Editing a nanobody against a LuxR family regulator

The starting design is a 125-residue nanobody set against a largely helical surface of a LuxR family transcriptional regulator from Paenibacillaceae. All structures and binding effects here are computed, not measured.

Target: MYVIDLMPLNDVEIQKMSPVIQSFSYRYQFTQRESEILTLIAIFGLTNREIAEHCVIAEKTVKNHVANVMRKLDIRSTRMLLSLLFKHIVSFNETRPATN

Starting nanobody: DVQLVESGGGSVQAGGSLRLSCAASGKTSSIETMGWFRQAPGKEREGVAAGLTIFGTTYYADSVKGRFTVSLDNAENTVYLQMNSLKPEDTALYYCAASRRLLGENLDPRYIDYWGQGTQVTVSS

Predicted complex (target, then binder):
């Protein structure tokens, strides 16, 4: 079984993306678990099956979390999810100046 | 390839507090969950509290919520367990635990990759 190693990507990229994900999650009232699943999808590019294996949970549980996220966003697809997140990232950067 | 070393155990009267520490060494960058299990005599080892290194998420057994706080120091690869309002039923051998997976609130010891040797906590009435 091949599982993506989260370590090589984590510190710098996660630190830059974490406030954006937290802001997005707050805006749309995602649960803590939903925000974690969103991060694994958007930052680490994991499929539902890969998330289930890595987190030791049922794939159906992952699918339910993804469905809840999409319902809260009023969207029909994961592509739309990523599109909305991208727009949020752009808006977030405009309200938070790039500093050291 | 990862070693876990606990400290901070001891004896205390009911209502007292103790703080456990566990330092990880070796190939610690693979650790995604760190936490604490305990085992009282004649009982199964049970999860107490854990934290996710990447997300900072923490989980607690119902029996310790509000009394125990787990915290992670990723820079030092150390997990702490602050135990307040201790009860005699908290008496157990406490184990530091680490996993290379993102474990949830139902901590199953079979998915723990690394164990410490345990530190005794004794709470007298």
């Amino acid at each position: 079984m091949y599982v993506i190693d989260l370590m090589p990507l984590n510190d710098v990229e996660i630190q830059k993306m974490s406030p954006v994900i937290q802001s997005f999650s707050y805006r749309y009232q995602f649960t803590q678990r939903e925000s974690e699943i969103l991060t694994l999808i958007a930052i680490f590019g994991l499929t539902n099956r890969e998330i289930a294996e890595h987190c030791v949970i049922a794939e159906k549980t992952v699918k339910n979390h993804v469905a809840n996220v999409m319902r809260k966003l009023d969207i029909r697809s994961t592509r739309m999810l990523l599109s909305l997140l991208f727009k949020h990232i752009v808006s977030f950067n405009e309200t938070r100046p790039a500093t050291n | 390839d990862v070693q876990l070393v606990e400290s901070g155990g001891g004896s205390v009267q009911a209502g007292g507090s103790l703080r456990l520490s566990c330092a990880a060494s070796g190939k610690t960058s693979s650790i995604e969950t760190m936490g604490w299990f305990r085992q009282a005599p004649g009982k199964e080892r049970e999860g107490v509290a854990a934290g996710l290194t990447i997300f900072g998420t923490t989980y607690y057994a119902d029996s310790v919520k509000g009394r125990f706080t787990v915290s992670l120091d990723n820079a030092e690869n150390t997990v702490y367990l602050q135990m307040n309002s201790l009860k005699p039923e908290d008496t157990a051998l406490y184990y530091c635990a680490a996993s290379r997976r993102l474990l949830g609130e139902n901590l199953d010891p079979r998915y723990i990759d690394y164990w410490g040797q345990g530190t005794q906590v004794t709470v007298s009435s």

Numbering is sequential along each chain, with no antibody scheme. In CDR1, E32 meets target L6 and H54. In CDR2, I54, F55 and T57 span target L6, I14, Q32, E36, T39 and L40. In CDR3, R101, L102 and Y111 cover target L40 and E53 through V56. Each mutant is compared with the template, the best design so far.

If the nanobody takes L to Y at position 103, does predicted binding suffer? Yes, severely. L103 only grazes target V56, yet the mutant has no reliable pose. So light a contact does not explain the loss.

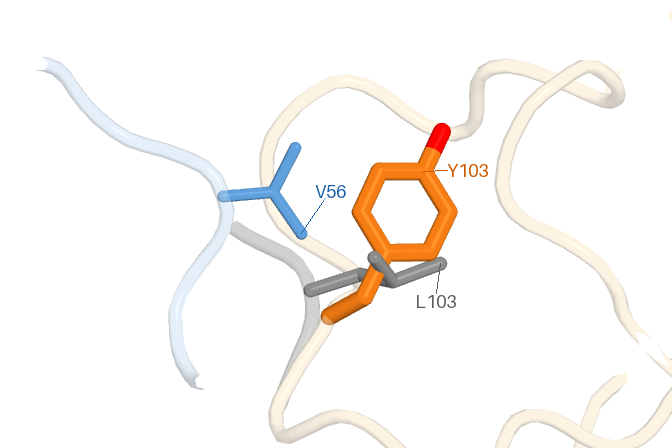
L to Y at position 103 near target V56, with the old side chain gray, the new one orange and target residues blue. In every panel, a dashed line is a polar contact in that particular model; a bond that most other predictions lack is treated as absent in the text.

Is I to A at position 54 predicted to be beneficial, detrimental or neutral? Neutral. This CDR2 residue keeps target I14 and trades L6 for D11, while nanobody L102 gains a backbone hydrogen bond to target R33. New contacts may offset the lost bulk.

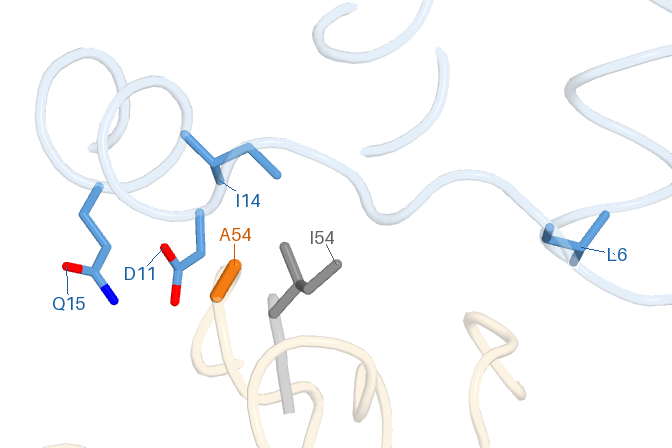
I to A at position 54, with target L6, D11, I14 and Q15.

Is the mutant with I to L at position 54 expected to bind worse? No, about equally. Leucine, similarly sized and nonpolar, keeps target I14 and touches F44 instead of L6.

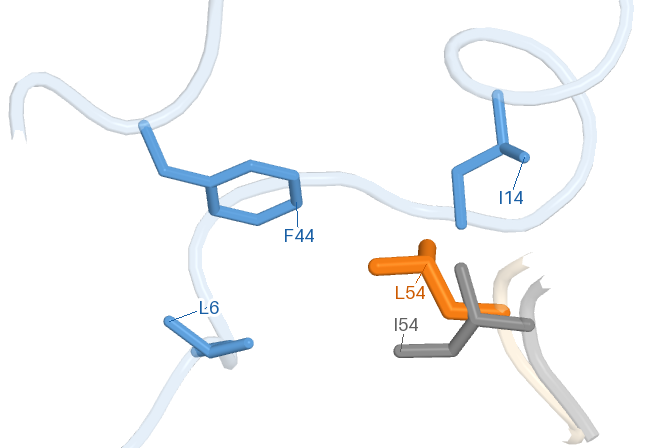
I to L at position 54, with target L6, I14 and F44.

Would F to L at position 55 hurt predicted binding? No, it holds steady. The ring rests on target E36, T39 and L40. Leucine keeps E36, moves to S18, I21 and S35, and makes a backbone hydrogen bond to Q22, apparently an even exchange.

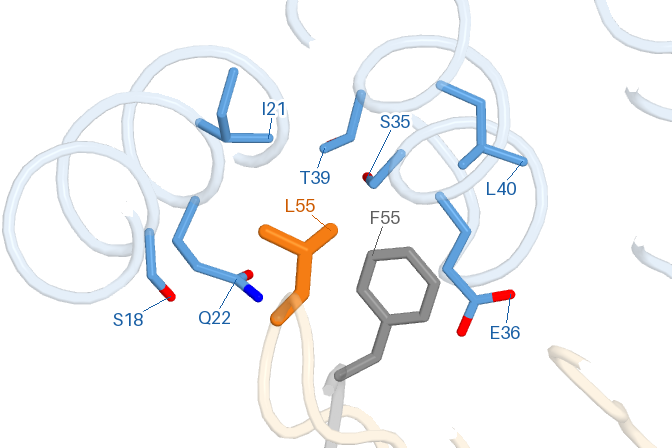
F to L at position 55, with target S18, I21, Q22, S35, E36, T39 and L40.

Which label fits the prediction for R to I at position 101? Strongly detrimental. Arginine hydrogen-bonds to the backbone of target E53 and lies against V56. Isoleucine's side chain cannot donate that bond, which may be why no dependable pose emerges.

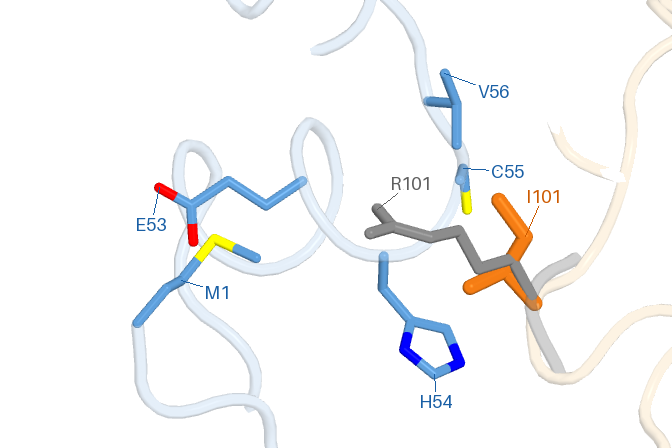
R to I at position 101, laid onto the template's pose, with target E53 through V56.

Does F to Y at position 55 give a weaker predicted binder? Yes, far weaker, with no trustworthy pose. The added hydroxyl may fit poorly where the plain ring meets target T39 and L40.

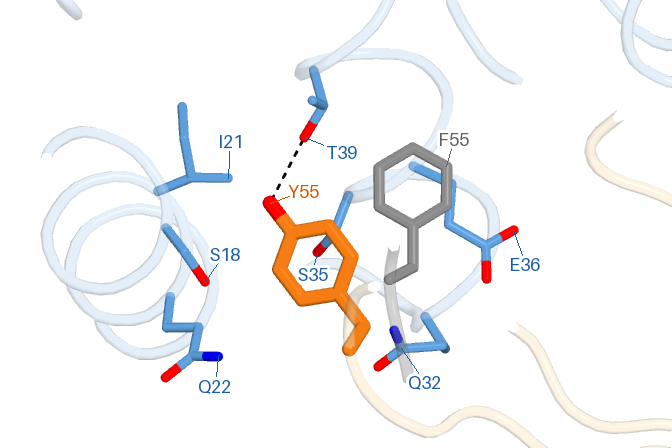
F to Y at position 55, with target I21, Q22, S35, E36 and T39.

With Y to P at position 59, does modelled binding suffer? Yes. This CDR2 tyrosine just brushes target R33 and E36, but the mutant's placement becomes uncertain. Proline removes the ring and may also distort the backbone.

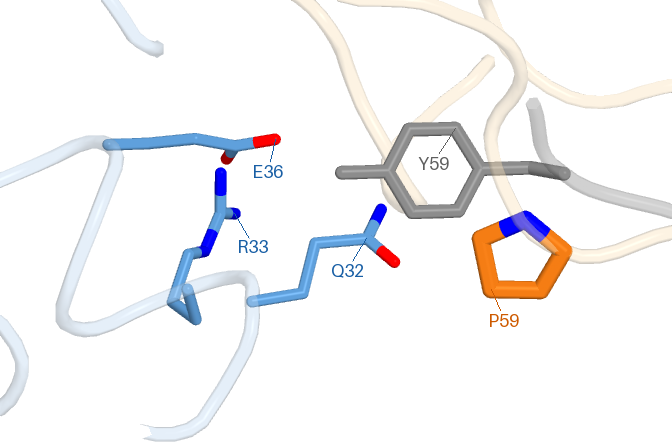
Y to P at position 59, laid onto the template's pose, with target Q32, R33 and E36.

How does the prediction class T to S at position 57? Beneficial, and this mutant becomes the template. Serine loses threonine's hydrogen bond to target Q32 but still leans on it and bonds to E36. Nanobody T58 gains a backbone bond to target Q32, and nanobody Y59 now bonds to and rests on target E36. Dropping a methyl group may let this stretch settle closer.

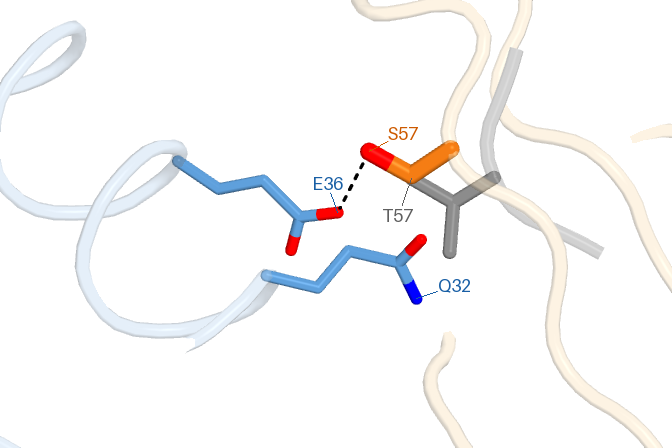
T to S at position 57, with target Q32 and E36.

Is T to N at position 58 likely to weaken modelled binding? No, it stays about level, and T58 remains. The hydrogen bond to target Q32 survives, as expected of one made through the backbone.

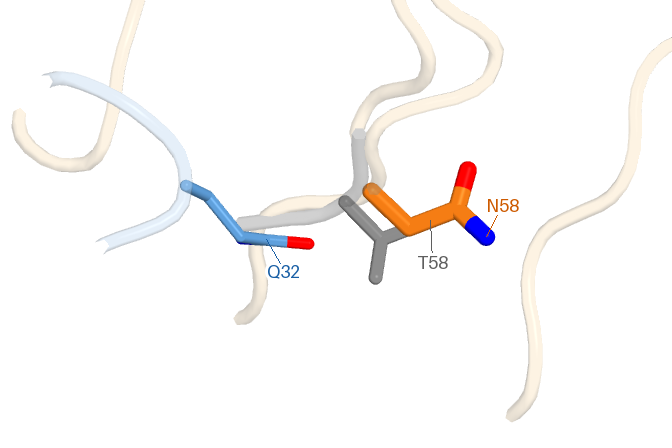
T to N at position 58, with target Q32.

If the S57 template takes F to Y at position 55, does predicted binding suffer? Yes. The pose shifts, and tyrosine leaves target T39 and L40 for I21, Q22 and S35, hydrogen-bonding to S25 and S35. These bonds apparently do not repay the move. Since leucine moved similarly without penalty, the hydroxyl is the likelier culprit.

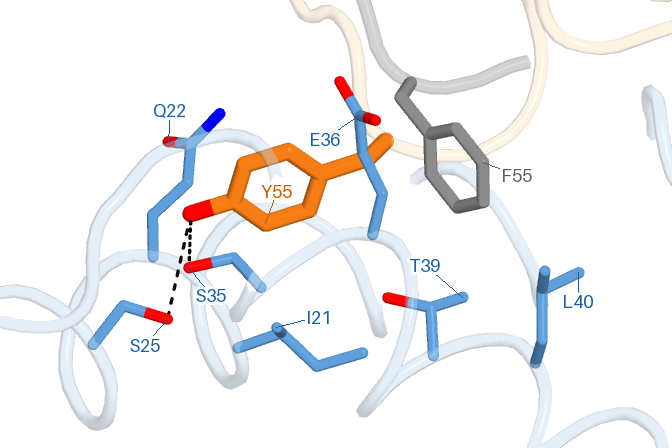
F to Y at position 55, with target I21, Q22, S25, S35, T39 and L40.

Is Y to F at position 111 a computed gain, a loss or neither? Neither, so Y111 stays. Both rings lie against target V56, suggesting that this CDR3 hydroxyl adds little.

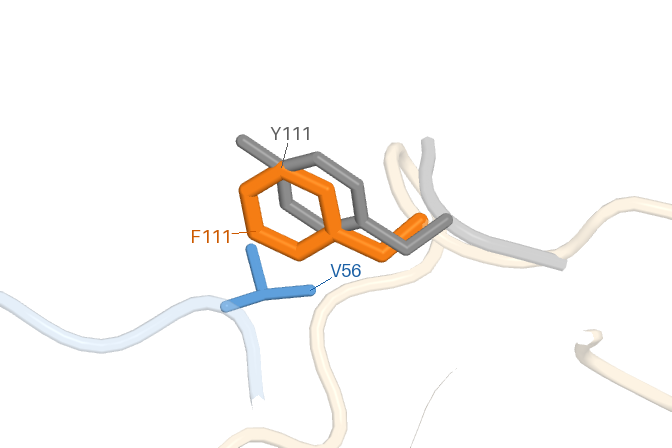
Y to F at position 111, with target V56.

Is the mutant with L to W at position 102 predicted to bind worse? Yes, worse. Leucine nestles against target L40, H54 and C55, with backbone hydrogen bonds to R33 and H54. Tryptophan also reaches L6, E36 and T39 but loses the R33 bond. Nanobody F55 comes off target T39 and L40, probably crowded out by the large ring.

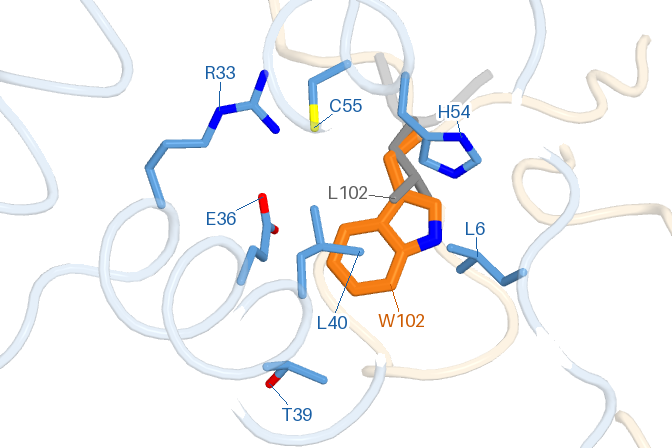
L to W at position 102, with target L6, R33, E36, T39, L40, H54 and C55.

Would S to R at position 29 cost any predicted binding? No, it holds steady, and the edit is not kept. The CDR1 serine has no lasting target contact, whereas arginine touches target M7 and bonds to its backbone. Fixing a flexible side chain in place may cancel the gain.

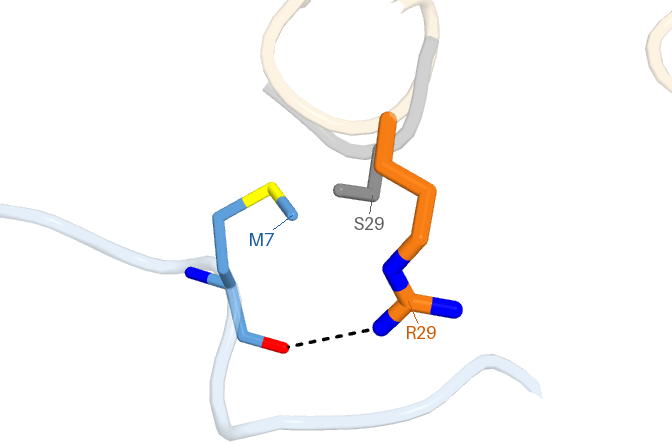
S to R at position 29, with target M7.

What label does the prediction give Y to I at position 59? Detrimental. Tyrosine rests on and hydrogen-bonds to target E36, while isoleucine, shorter and without a hydroxyl, keeps no stable contact. The backbone bond from nanobody L102 to target R33 also goes.

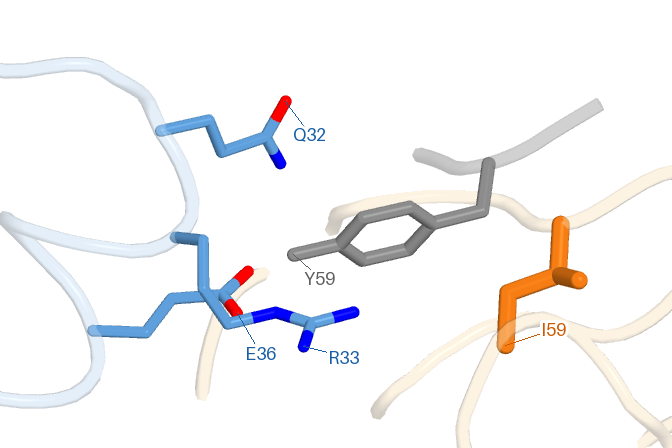
Y to I at position 59, with target Q32, R33 and E36.

Does L to V at position 102 make a poorer modelled binder? Yes. Valine keeps the backbone bonds and still meets target H54 and C55, but falls short of L40. Taken with tryptophan, this suggests a site sized for leucine.

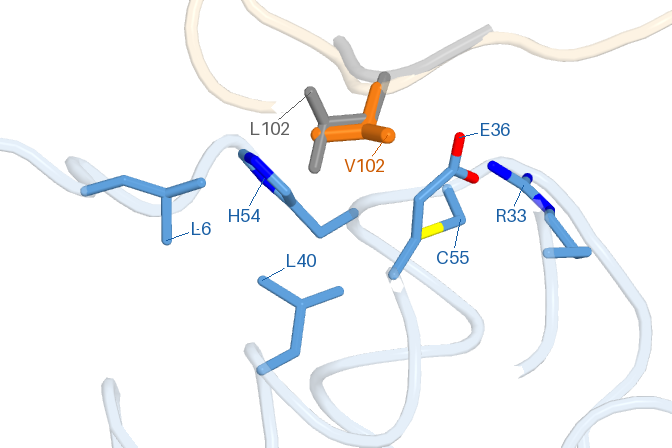
L to V at position 102, with target R33, L40, H54 and C55.

If G to S at position 104 is made, does computed binding suffer? Yes. Either residue only skims target R33, but nanobody L102 loses its bond to that arginine, and nanobody Y59 stops resting on target E36. Glycine may allow a CDR3 shape that serine disturbs.

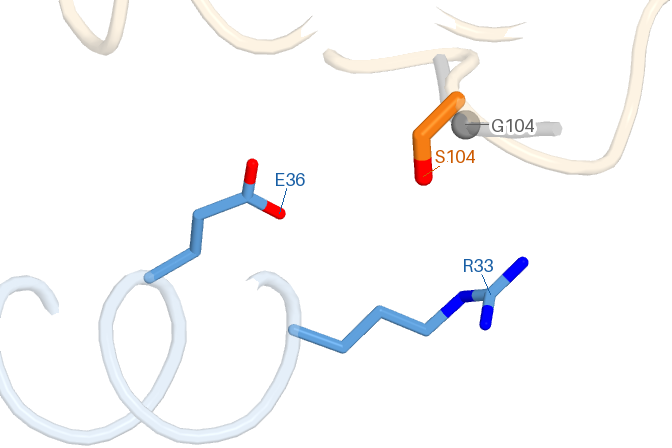
G to S at position 104, with target R33 and E36.

Is L to N at position 103 predicted to help, harm or do neither? It harms, badly. Leucine lies against target V56 in this template, and polar asparagine leaves no credible pose. As tyrosine also fares poorly, both leucine's shape and its nonpolar character may matter.

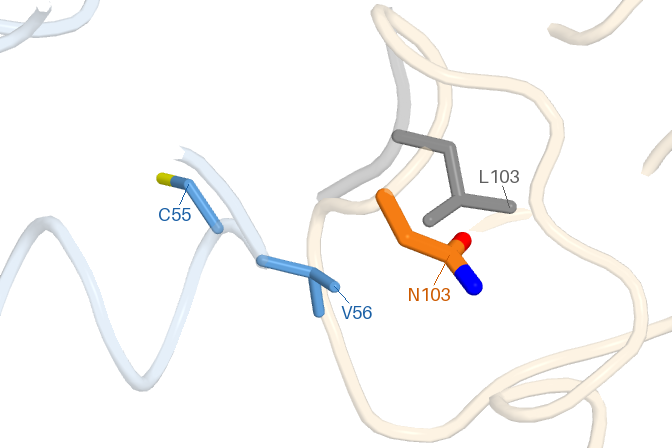
L to N at position 103, with target C55 and V56.

Is the mutant with E to L at position 32 expected to bind worse? No, better, and it becomes the template. Glutamate touches and hydrogen-bonds to target H54, whereas leucine turns to target L9. Pairing nonpolar side chains is plausibly worth more than holding a charge there.

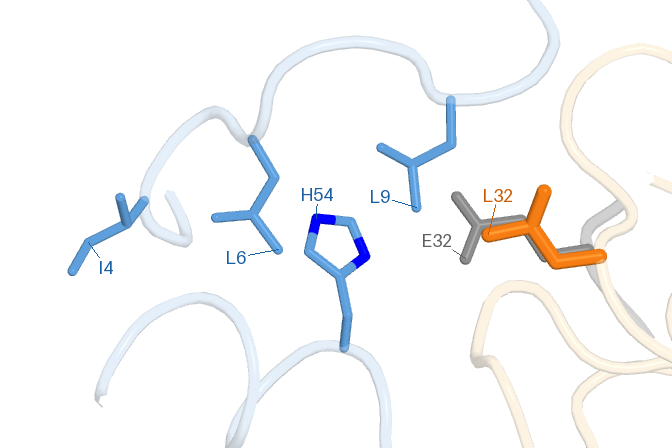
E to L at position 32, with target I4, L6, L9 and H54.

With S57 and L32 in place, would I to A at position 54 hurt predicted binding? No, it improves, and the edit is kept. Isoleucine lies against target L9, N10 and I14. Alanine keeps L9 and adds a backbone hydrogen bond to Q15. Nanobody I31 and T53 gain bonds to target N10, and nanobody F55 trades target L40 for L9. The smaller residue seems to let the loops close in. The same edit is neutral in the starting design, so its value appears to depend on the earlier edits.

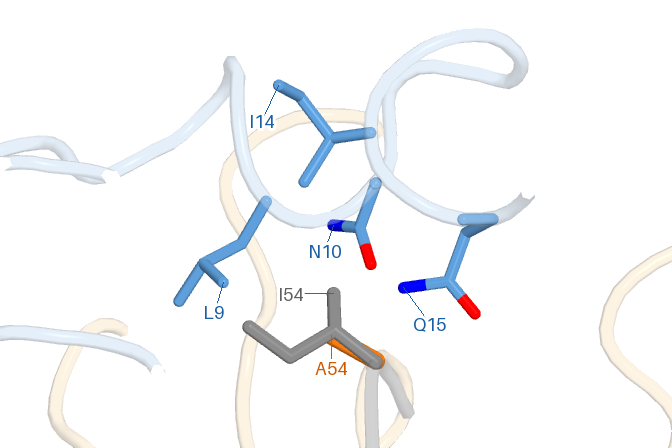
I to A at position 54, with target L9, N10, I14 and Q15.

The best design combines T to S at position 57, E to L at position 32 and I to A at position 54. Its predicted binding is far better than the starting design's, with moderate confidence in the modelled interface.

Final nanobody: DVQLVESGGGSVQAGGSLRLSCAASGKTSSILTMGWFRQAPGKEREGVAAGLTAFGSTYYADSVKGRFTVSLDNAENTVYLQMNSLKPEDTALYYCAASRRLLGENLDPRYIDYWGQGTQVTVSS

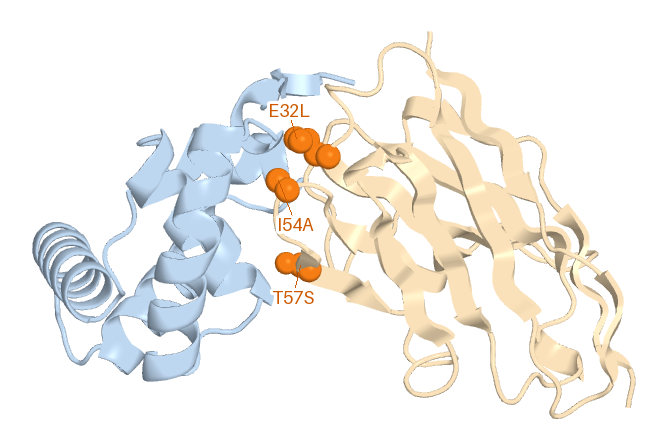
The final complex, with the target pale blue, the nanobody pale orange and the side chains that differ from the start as orange spheres.

What does this target want from a binder? In CDR3, the predictions favor leucine at 102 against target L40, H54 and C55, arginine at 101 for the target's E53 backbone, leucine at 103 and an aromatic ring at 111 by target V56, and glycine at 104. Facing target Q32 and E36, they favor hydroxyls: a small serine at 57 and a tyrosine at 59. Near target L6 and L9, they favor leucine at 32 and, with L32 and S57 present, alanine at 54. Position 55 suits a nonpolar residue, while 29 and 58 tolerate the changes tried.

The predictions disfavor tyrosine at 55, proline or isoleucine at 59, isoleucine at 101, tryptophan or valine at 102, tyrosine or asparagine at 103, and serine at 104. Extra contacts alone are no guide, since a side chain that reaches further can displace its neighbours.